Minibinder designs against a Lactococcus hotdog fold thioesterase

The target was a hotdog fold thioesterase from Lactococcus, or possibly one domain of it.

Target sequence: MTLIDQLQISNVQLTKNGFTAQMQLSFFHAQPQGYLNGGATLAFAEIASGMASNLLIEKGFFAVGKAIHANHLAPTKASGILKAQAILLHKSPHNHLWELSILNDQNKLISKITVENAIIKN

Starting binder sequence: SNIEILTAQDDPELNSVVVNADVDGREFLFRVAKDDPGDPLEEIQKFRFRMSPADIERLAGMVLAKLRQ

Predicted structure:
Amino acid sequence: MTLIDQLQISNVQLTKNGFTAQMQLSFFHAQPQGYLNGGATLAFAEIASGMASNLLIEKGFFAVGKAIHANHLAPTKASGILKAQAILLHKSPHNHLWELSILNDQNKLISKITVENAIIKN
Amino acid sequence: SNIEILTAQDDPELNSVVVNADVDGREFLFRVAKDDPGDPLEEIQKFRFRMSPADIERLAGMVLAKLRQ
């Protein structure tokens, strides 16, 4: 069972200008005080952005994470559904830049993240 | 394994279908070309570290059957 399988990411869907995704939270995602671990949020953002990029690129290429920057803006409990709403800020044959808003199930902004993916030949 | 195609969204601009599938509660998202019968197997093989060879073959067959409808 891989990291992706353990994280419980679901419902990754392209939208007109980006994508949405969800992650079911549990104690697996918790830091020691029971709040969502910021590292789990980073993994969610990078993996979901990679999935979205892989849908957009031509056969024979794949996306790999190149850079990620995050501001964790509010604590949230490691329970319920974490949501990603993303827009594609830049798309070229070799590079995608995603901007993600991470929301809890009360629609509070938890983190603001940018993910840069490199597009490389398989 | 329990395999289900959750969604298969047509994309006429790319002559393709975006498939979301579930295998034993794990979701897999991929795009398949409509005019290449070998493409589903090739795309699903990319999940070989998350899915058995038997499940890859079975899901590929299910996707091909759905594209023929």
């Amino acid at each position: 069972m891989t990291l992706i399988d353990q994280l419980q990411i679901s419902n990754v869907q392209l939208t007109k200008n980006g994508f949405t995704a969800q992650m079911q939270l549990s104690f697996f995602h918790a830091q020691p005080q029971g709040y969502l671990n910021g590292g789990a949020t980073l993994a969610f953002a990078e993996i979901a952005s990679g999935m979205a990029s892989n849908l957009l690129i031509e056969k024979g290429f794949f996306a790999v994470g190149k850079a990620i920057h995050a501001n964790h803006l509010a604590p949230t409990k490691a329970s319920g559904i974490l949501k990603a709403q993303a827009i594609l800020l830049h798309k070229s044959p070799h590079n995608h830049l995603w901007e993600l808003s991470i929301l809890n199930d009360q629609n509070k902004l938890i983190s603001k993240i940018t993910v840069e993916n490199a597009i490389i030949k398989n | 394994s329990n395999i289900e195609i959750l969604t298969a969204q047509d994309d006429p601009e790319l002559n393709s279908v975006v498939v979301n599938a579930d295998v034993d509660g794990r979701e897999f998202l991929f795009r398949v070309a409509k005019d290449d019968p070998g493409d589903p197997l090739e795309e699903i093989q990319k999940f070989r570290f998350r899915m058995s060879p038997a499940d890859i073959e079975r899901l590929a067959g299910m996707v091909l059957a759905k594209l023929r409808q």

Nothing was measured in the lab: all structures were predicted, and each outcome was called from the prediction model's score for the interface.

Design 1. The substitution E43Q, made in the starting binder, left the score about level. Binder E43, in the first helix, only grazed target K59, and glutamine did the same. Elsewhere, binder R26 gained a salt bridge to target D5. The charge at position 43 seemed to matter little while the contact was so marginal. The starting binder remained the parent sequence.

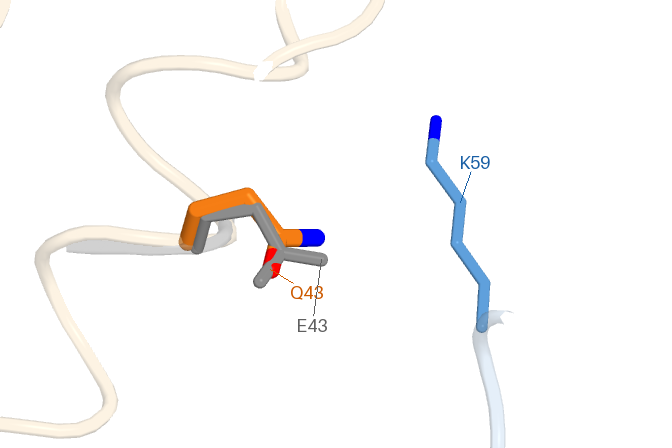
E43Q near target K59, with the old side chain in gray, the new one in orange and target residues in blue, as in all the close-ups. Here and below, any dashes link polar atoms that lie close in one sampled model; the text goes by what most predictions agree on, which may be fewer bonds.

Design 2. E27F, F30L and E42K together were far inferior to the parent sequence by the score, and no reliable complex was predicted. Binder E27, on the third strand, had rested against target S10 and hydrogen bonded to the backbone of target N11. Binder F30 had only brushed target L55, and E42 had no consistent contact. Phenylalanine has no polar side-chain group to offer the S10–N11 loop, which may have mattered, though the three effects could not be separated. None was kept.

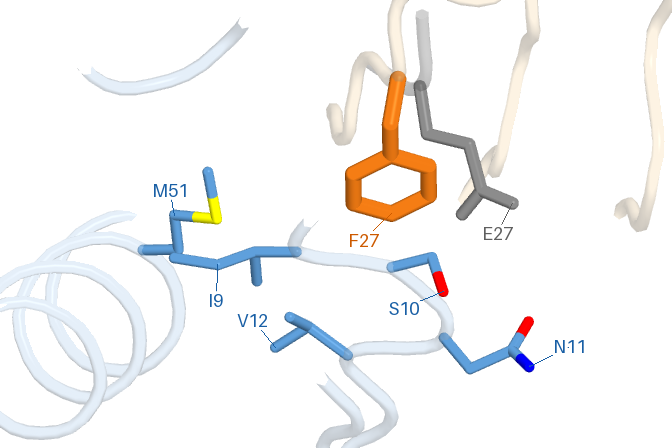
E27F with target I9, S10, N11, V12 and M51.

Design 3. Pairing E27H with F30W also gave a far inferior score. The model could not place the binder with confidence, so neither new side chain had contacts to interpret. Histidine can hydrogen bond, but its ring may not reach the target's S10–N11 loop as a flexible glutamate does. The larger tryptophan could equally have disturbed the binder's third strand. The parent sequence stood.

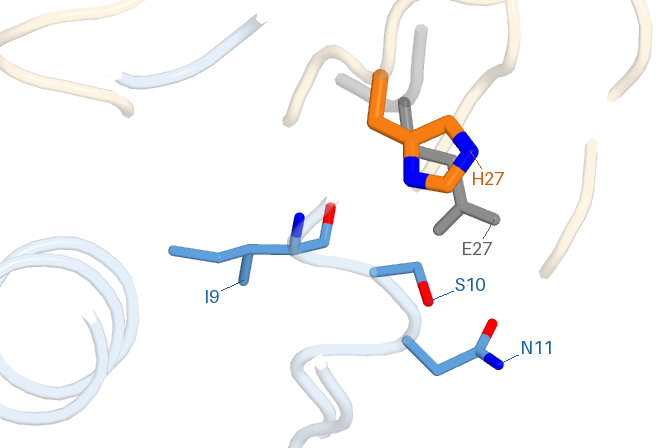
E27H beside target I9, S10 and N11.

Design 4. With L29M and R50Y, the design was far inferior by the score and had no dependable binding pose. Binder L29, on the third strand, had packed against the hydrophobic target residues V12 and L55. Binder R50, in a loop, had lain along target T2, I4 and D5 and formed a salt bridge with D5. Tyrosine cannot supply that positive charge, and methionine has a different shape from leucine, so either could have contributed. Both were discarded.

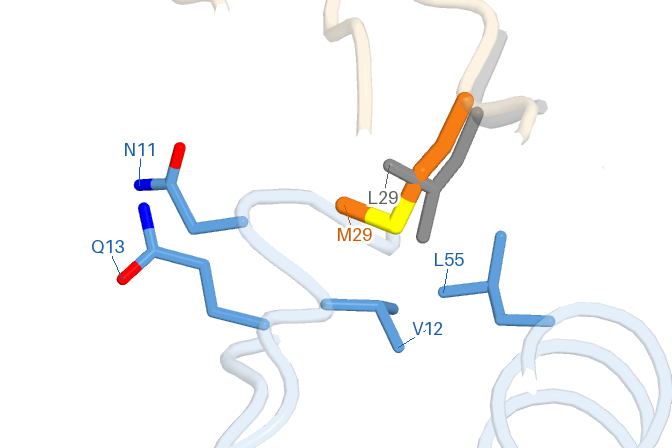
L29M among target N11, V12, Q13 and L55.

Design 5. E27Q and R58Q produced a design superior by the score. Binder Q27 kept both the packing against target S10 and the hydrogen bond to the N11 backbone. Position 58, in the binder's second helix, had no lasting target contact before or after. Glutamine retains the reach and polarity of glutamate without its charge, which plausibly suits these uncharged target residues. Still, the unchanged contacts did not explain the gain, and neither substitution was tested alone. This became the parent sequence.

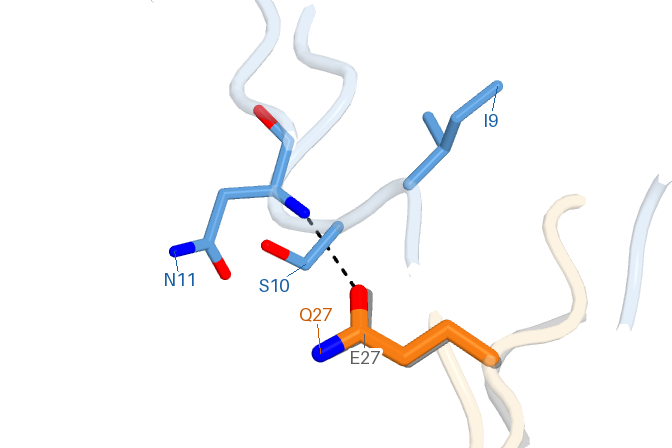
E27Q next to target I9, S10 and N11.

Design 6. The combination of R26L, Q27M and E43D scored as far inferior, with no trustworthy pose. In the new parent sequence, binder R26 on the third strand packed against target D5 and formed a salt bridge with it, while binder E43 paired with target K59. Leucine removed the charge facing D5, methionine removed the amide at the S10–N11 loop, and aspartate shortened the reach toward K59. Any of these could have hurt, and none was carried forward.

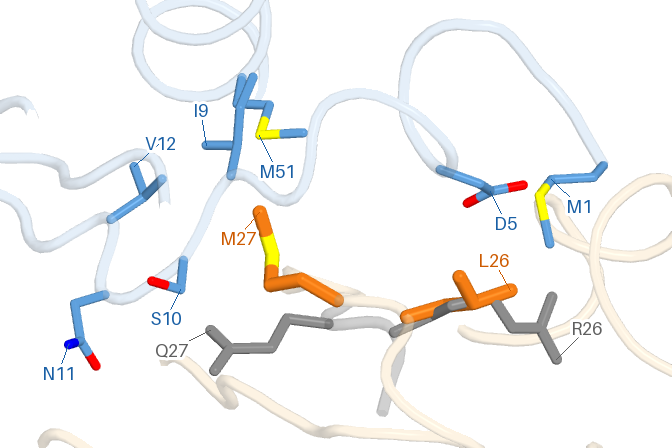
Q27M and R26L with nearby target residues, including D5, S10 and N11.

Design 7. R26M with E43D was likewise far inferior by the score, and the binder's placement was again uncertain. Because Q27 was intact, the changes at binder positions 26 and 43 were enough to do the damage. Methionine offers a long side chain but cannot form a salt bridge with target D5. That made the lost charge a reasonable suspect, although the shorter acid facing target K59 was present in both this design and design 6. The parent sequence was retained.

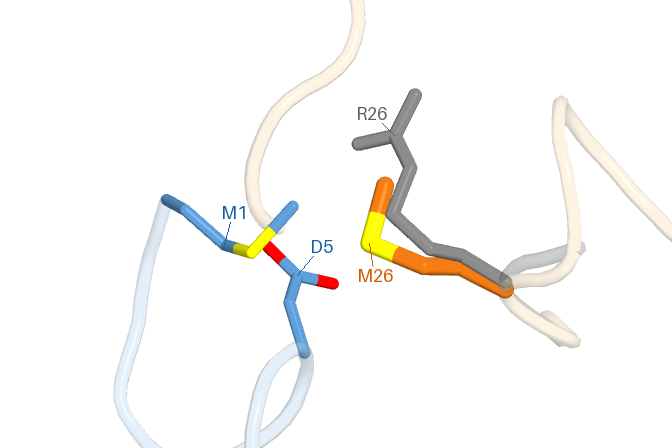
R26M near target M1 and D5, with the variant laid onto the earlier design's pose.

Design 8. The single substitution D11L was superior by the score. Binder D11, on the first strand, had made no stable contact, whereas leucine packed against target L14. Binder Q9 also gained a hydrogen bond to the backbone of target L14, and binder R31 added packing on target L55 and a hydrogen bond to the backbone of target I57. A well-fitting hydrophobic side chain probably suited the target's leucine better than an acid did, and may have helped the nearby contacts settle. D11L joined the parent sequence.

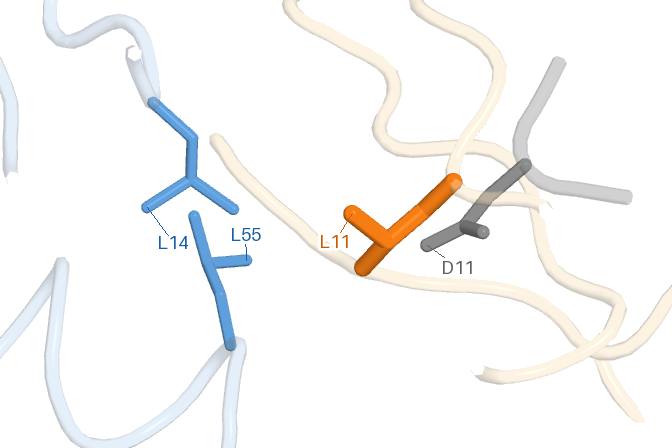
D11L with target L14 and L55.

Design 9. Combining V18S, F30G and R50A made the score far inferior, and the binder shifted on the target. On the binder's second strand, V18 had packed against target L55, which serine scarcely reached. Position 30 stayed marginal, and A50 lost the arginine's contacts with target T2, I4 and D5. Binder R26 also lost target D5, and Q27 lost its hydrogen bond to the target N11 backbone. New packing arose between binder T7 and target Q13, binder L14 and target L56, and binder N20 and target N11, but evidently did not compensate. The design was dropped.

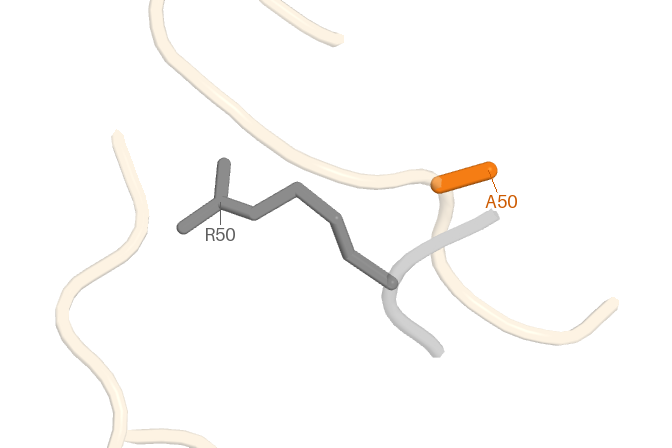
R50A, with the old binder laid onto the new pose and no target residue close enough to draw.

Design 10. K34L made no appreciable difference to the score. This binder loop position had no persistent target contact as either lysine or leucine. Unlike the leucine at position 11, the new one found no hydrophobic partner on the target, which likely explained the lack of effect. The parent sequence kept K34.

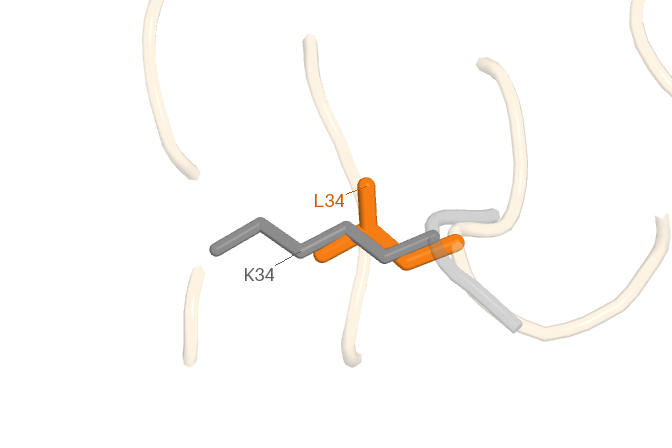
K34L, with no target residue close enough to draw.

Design 11. E42D and R50Y were together inferior by the score. Binder E42, in the first helix, formed a salt bridge with target K59 in the parent sequence, and the shorter aspartate did not. Binder Y50 still packed against target T2 but lost I4 and the salt bridge to D5, while binder R26 lost its packing on D5. Binder Q9 gained packing on target L14, as did binder L14 on target L56. The two lost salt bridges offered a likely explanation, though their shares were unknown. Neither substitution was adopted.

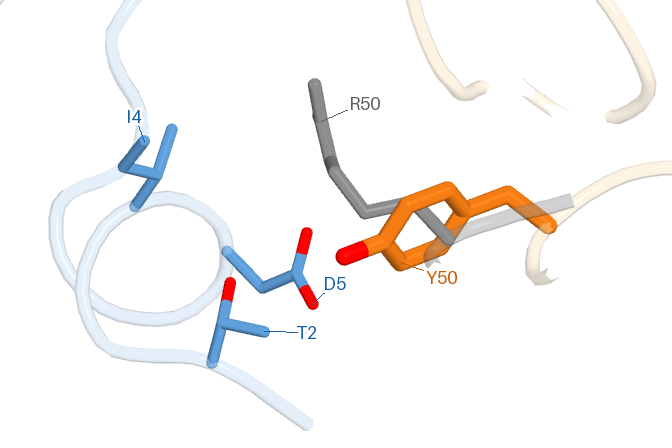
R50Y with target T2, I4 and D5.

Design 12. For N20L with R31A, the score was far inferior and the model found no convincing pose. Binder N20, on the second strand, had been only loosely in touch with target N11. Binder R31, on the third, had packed against target L55 and hydrogen bonded to the backbone of target L55 and I57. Alanine is too short for that packing and has no side-chain donor, so R31A was the likelier cause, although it was not isolated. The parent sequence did not change.

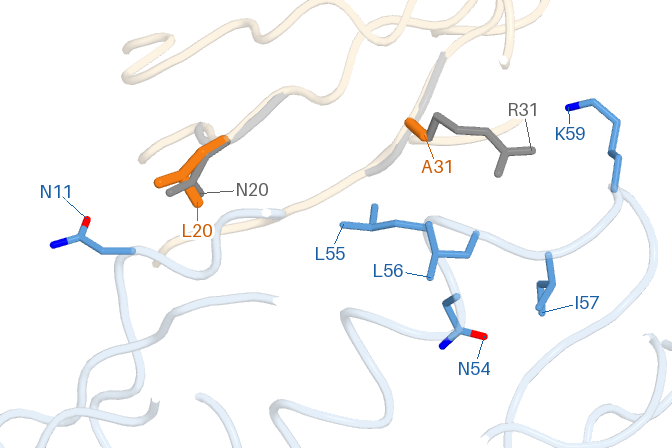
R31A and N20L near target N11, L55 and I57, with the variant laid onto the earlier design's pose.

Design 13. G38A, I44V and F49N gave a superior score. Positions 38 and 44, in the binder's first helix, made no regular target contact in either form. In the loop beside binder R50, N49 came into faint contact with target T2, where phenylalanine had made no consistent contact. These contacts did little to explain the gain. Alanine generally favors a helix more than glycine does, so an effect on the binder's own fold was possible, but no one substitution could be credited. All three entered the parent sequence.

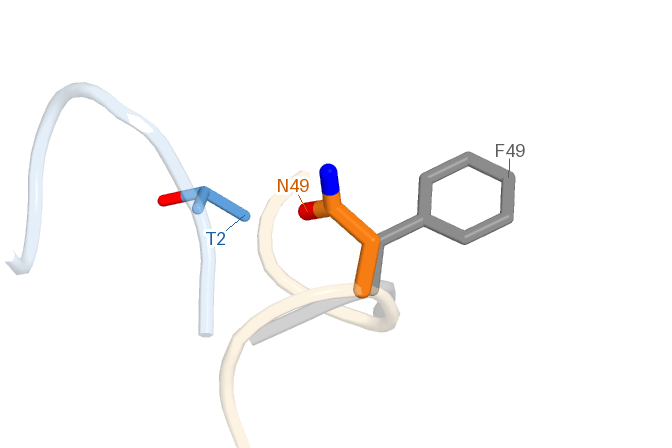
F49N beside target T2.

Design 14. On its own, R31D was far inferior by the score and left the complex without a credible pose. It removed the arginine that packed on target L55 and bonded to the backbone of target L55 and I57, at the end of a target helix. Backbone carbonyls at such a helix end suit a long, positively charged hydrogen bond donor. Aspartate is short and negative, and alanine in design 12 also lacked the reach and the donor, so both results fitted that reading. R31 was kept.

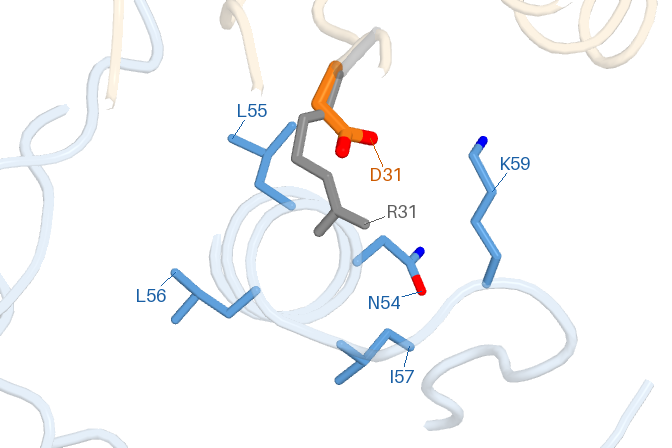
R31D with target N54, L55, L56, I57 and K59, the variant laid onto the earlier design's pose.

Design 15. The design carrying L11R, V18M and R26G came out far inferior by the score, with no well-defined placement on the target. Arginine put a charge where binder L11 had packed on target L14. Methionine lengthened the side chain that had fitted against target L55, and glycine removed the salt bridge to target D5. With three contact sites altered at once, the loss could not be assigned to one. The parent sequence was left as it was.

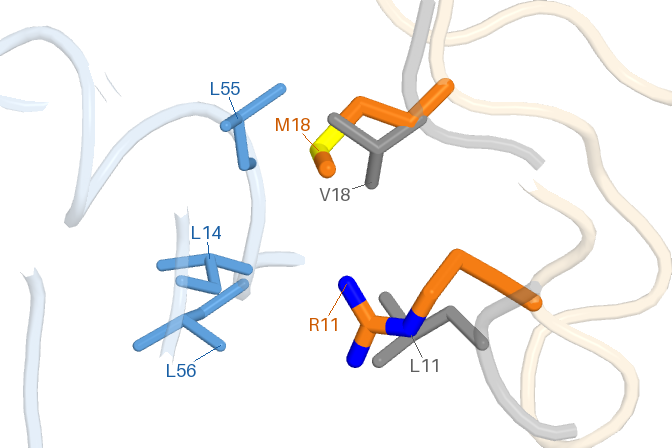
V18M and L11R with target L14, L55 and L56.

Design 16. By the score, L11I was inferior to the parent sequence. Leucine had packed against target L14, while isoleucine made only glancing contact. The two have the same size and similar hydrophobicity, but isoleucine branches closer to the backbone. The site therefore appeared to depend on side-chain shape as well as hydrophobicity. L11 stayed.

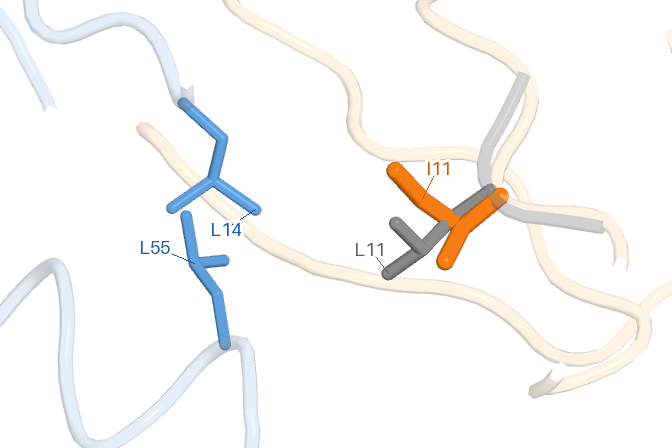
L11I with target L14 and L55.

Design 17. Q27Y together with R50N proved far inferior by the score. Binder Q27 had by then hydrogen bonded to both the backbone and the side chain of target N11, and tyrosine kept only the packing on target S10. Binder N50 just reached target T2, giving up the packing on T2, I4 and D5 and the salt bridge to D5. Binder L29 gained packing on target M51, which apparently could not offset the lost polar contacts. Neither substitution was kept.

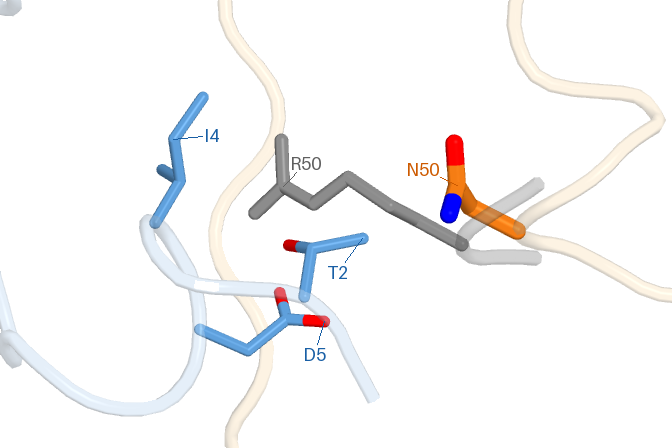
R50N with target T2, I4 and D5.

The best design overall was design 13, which carried D11L, E27Q, G38A, I44V, F49N and R58Q. It was far superior to the starting binder by the score, and its interface was predicted with confidence.

Final binder sequence: SNIEILTAQDLPELNSVVVNADVDGRQFLFRVAKDDPADPLEEVQKFRNRMSPADIEQLAGMVLAKLRQ

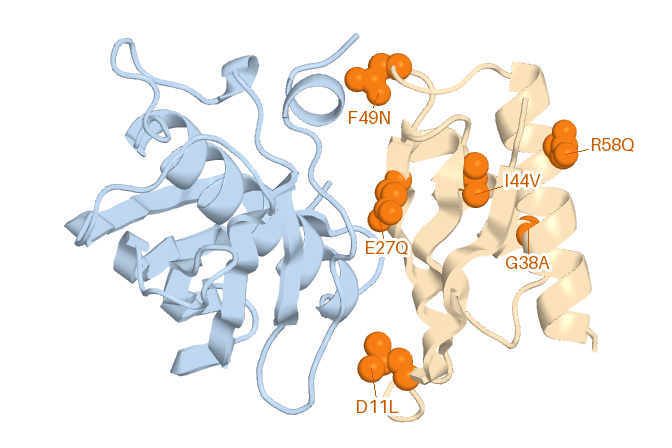
The final complex, with the target in pale blue, the binder in pale orange and the side chains that differ from the start as orange spheres.

The predictions favored a binder that combined close hydrophobic packing with long polar side chains. Binder V18 and L29 covered target L55, with L29 also meeting target V12, and binder L14 packed on target L56. Against target L14, leucine at position 11 did better than aspartate or isoleucine, and binder Q9 bonded to the backbone there. Arginine was favored at position 31, where it reached the backbone of target L55 and I57. Glutamine at position 27 suited the target's S10–N11 loop. Binder R26 and R50 supplied positive charge to target D5, while binder D39 and E43 supplied negative charge to target K59.

The clearest things to avoid, according to the predictions, were an acid at position 31 and a change from leucine to isoleucine at position 11. Every design that replaced R26 or R50, altered V18 or L29, put a ring or methionine at position 27, or shortened the acid at 42 or 43 was also inferior, though each carried other substitutions as well. Adding a hydrophobic side chain away from the target, as at position 34, brought no predicted benefit.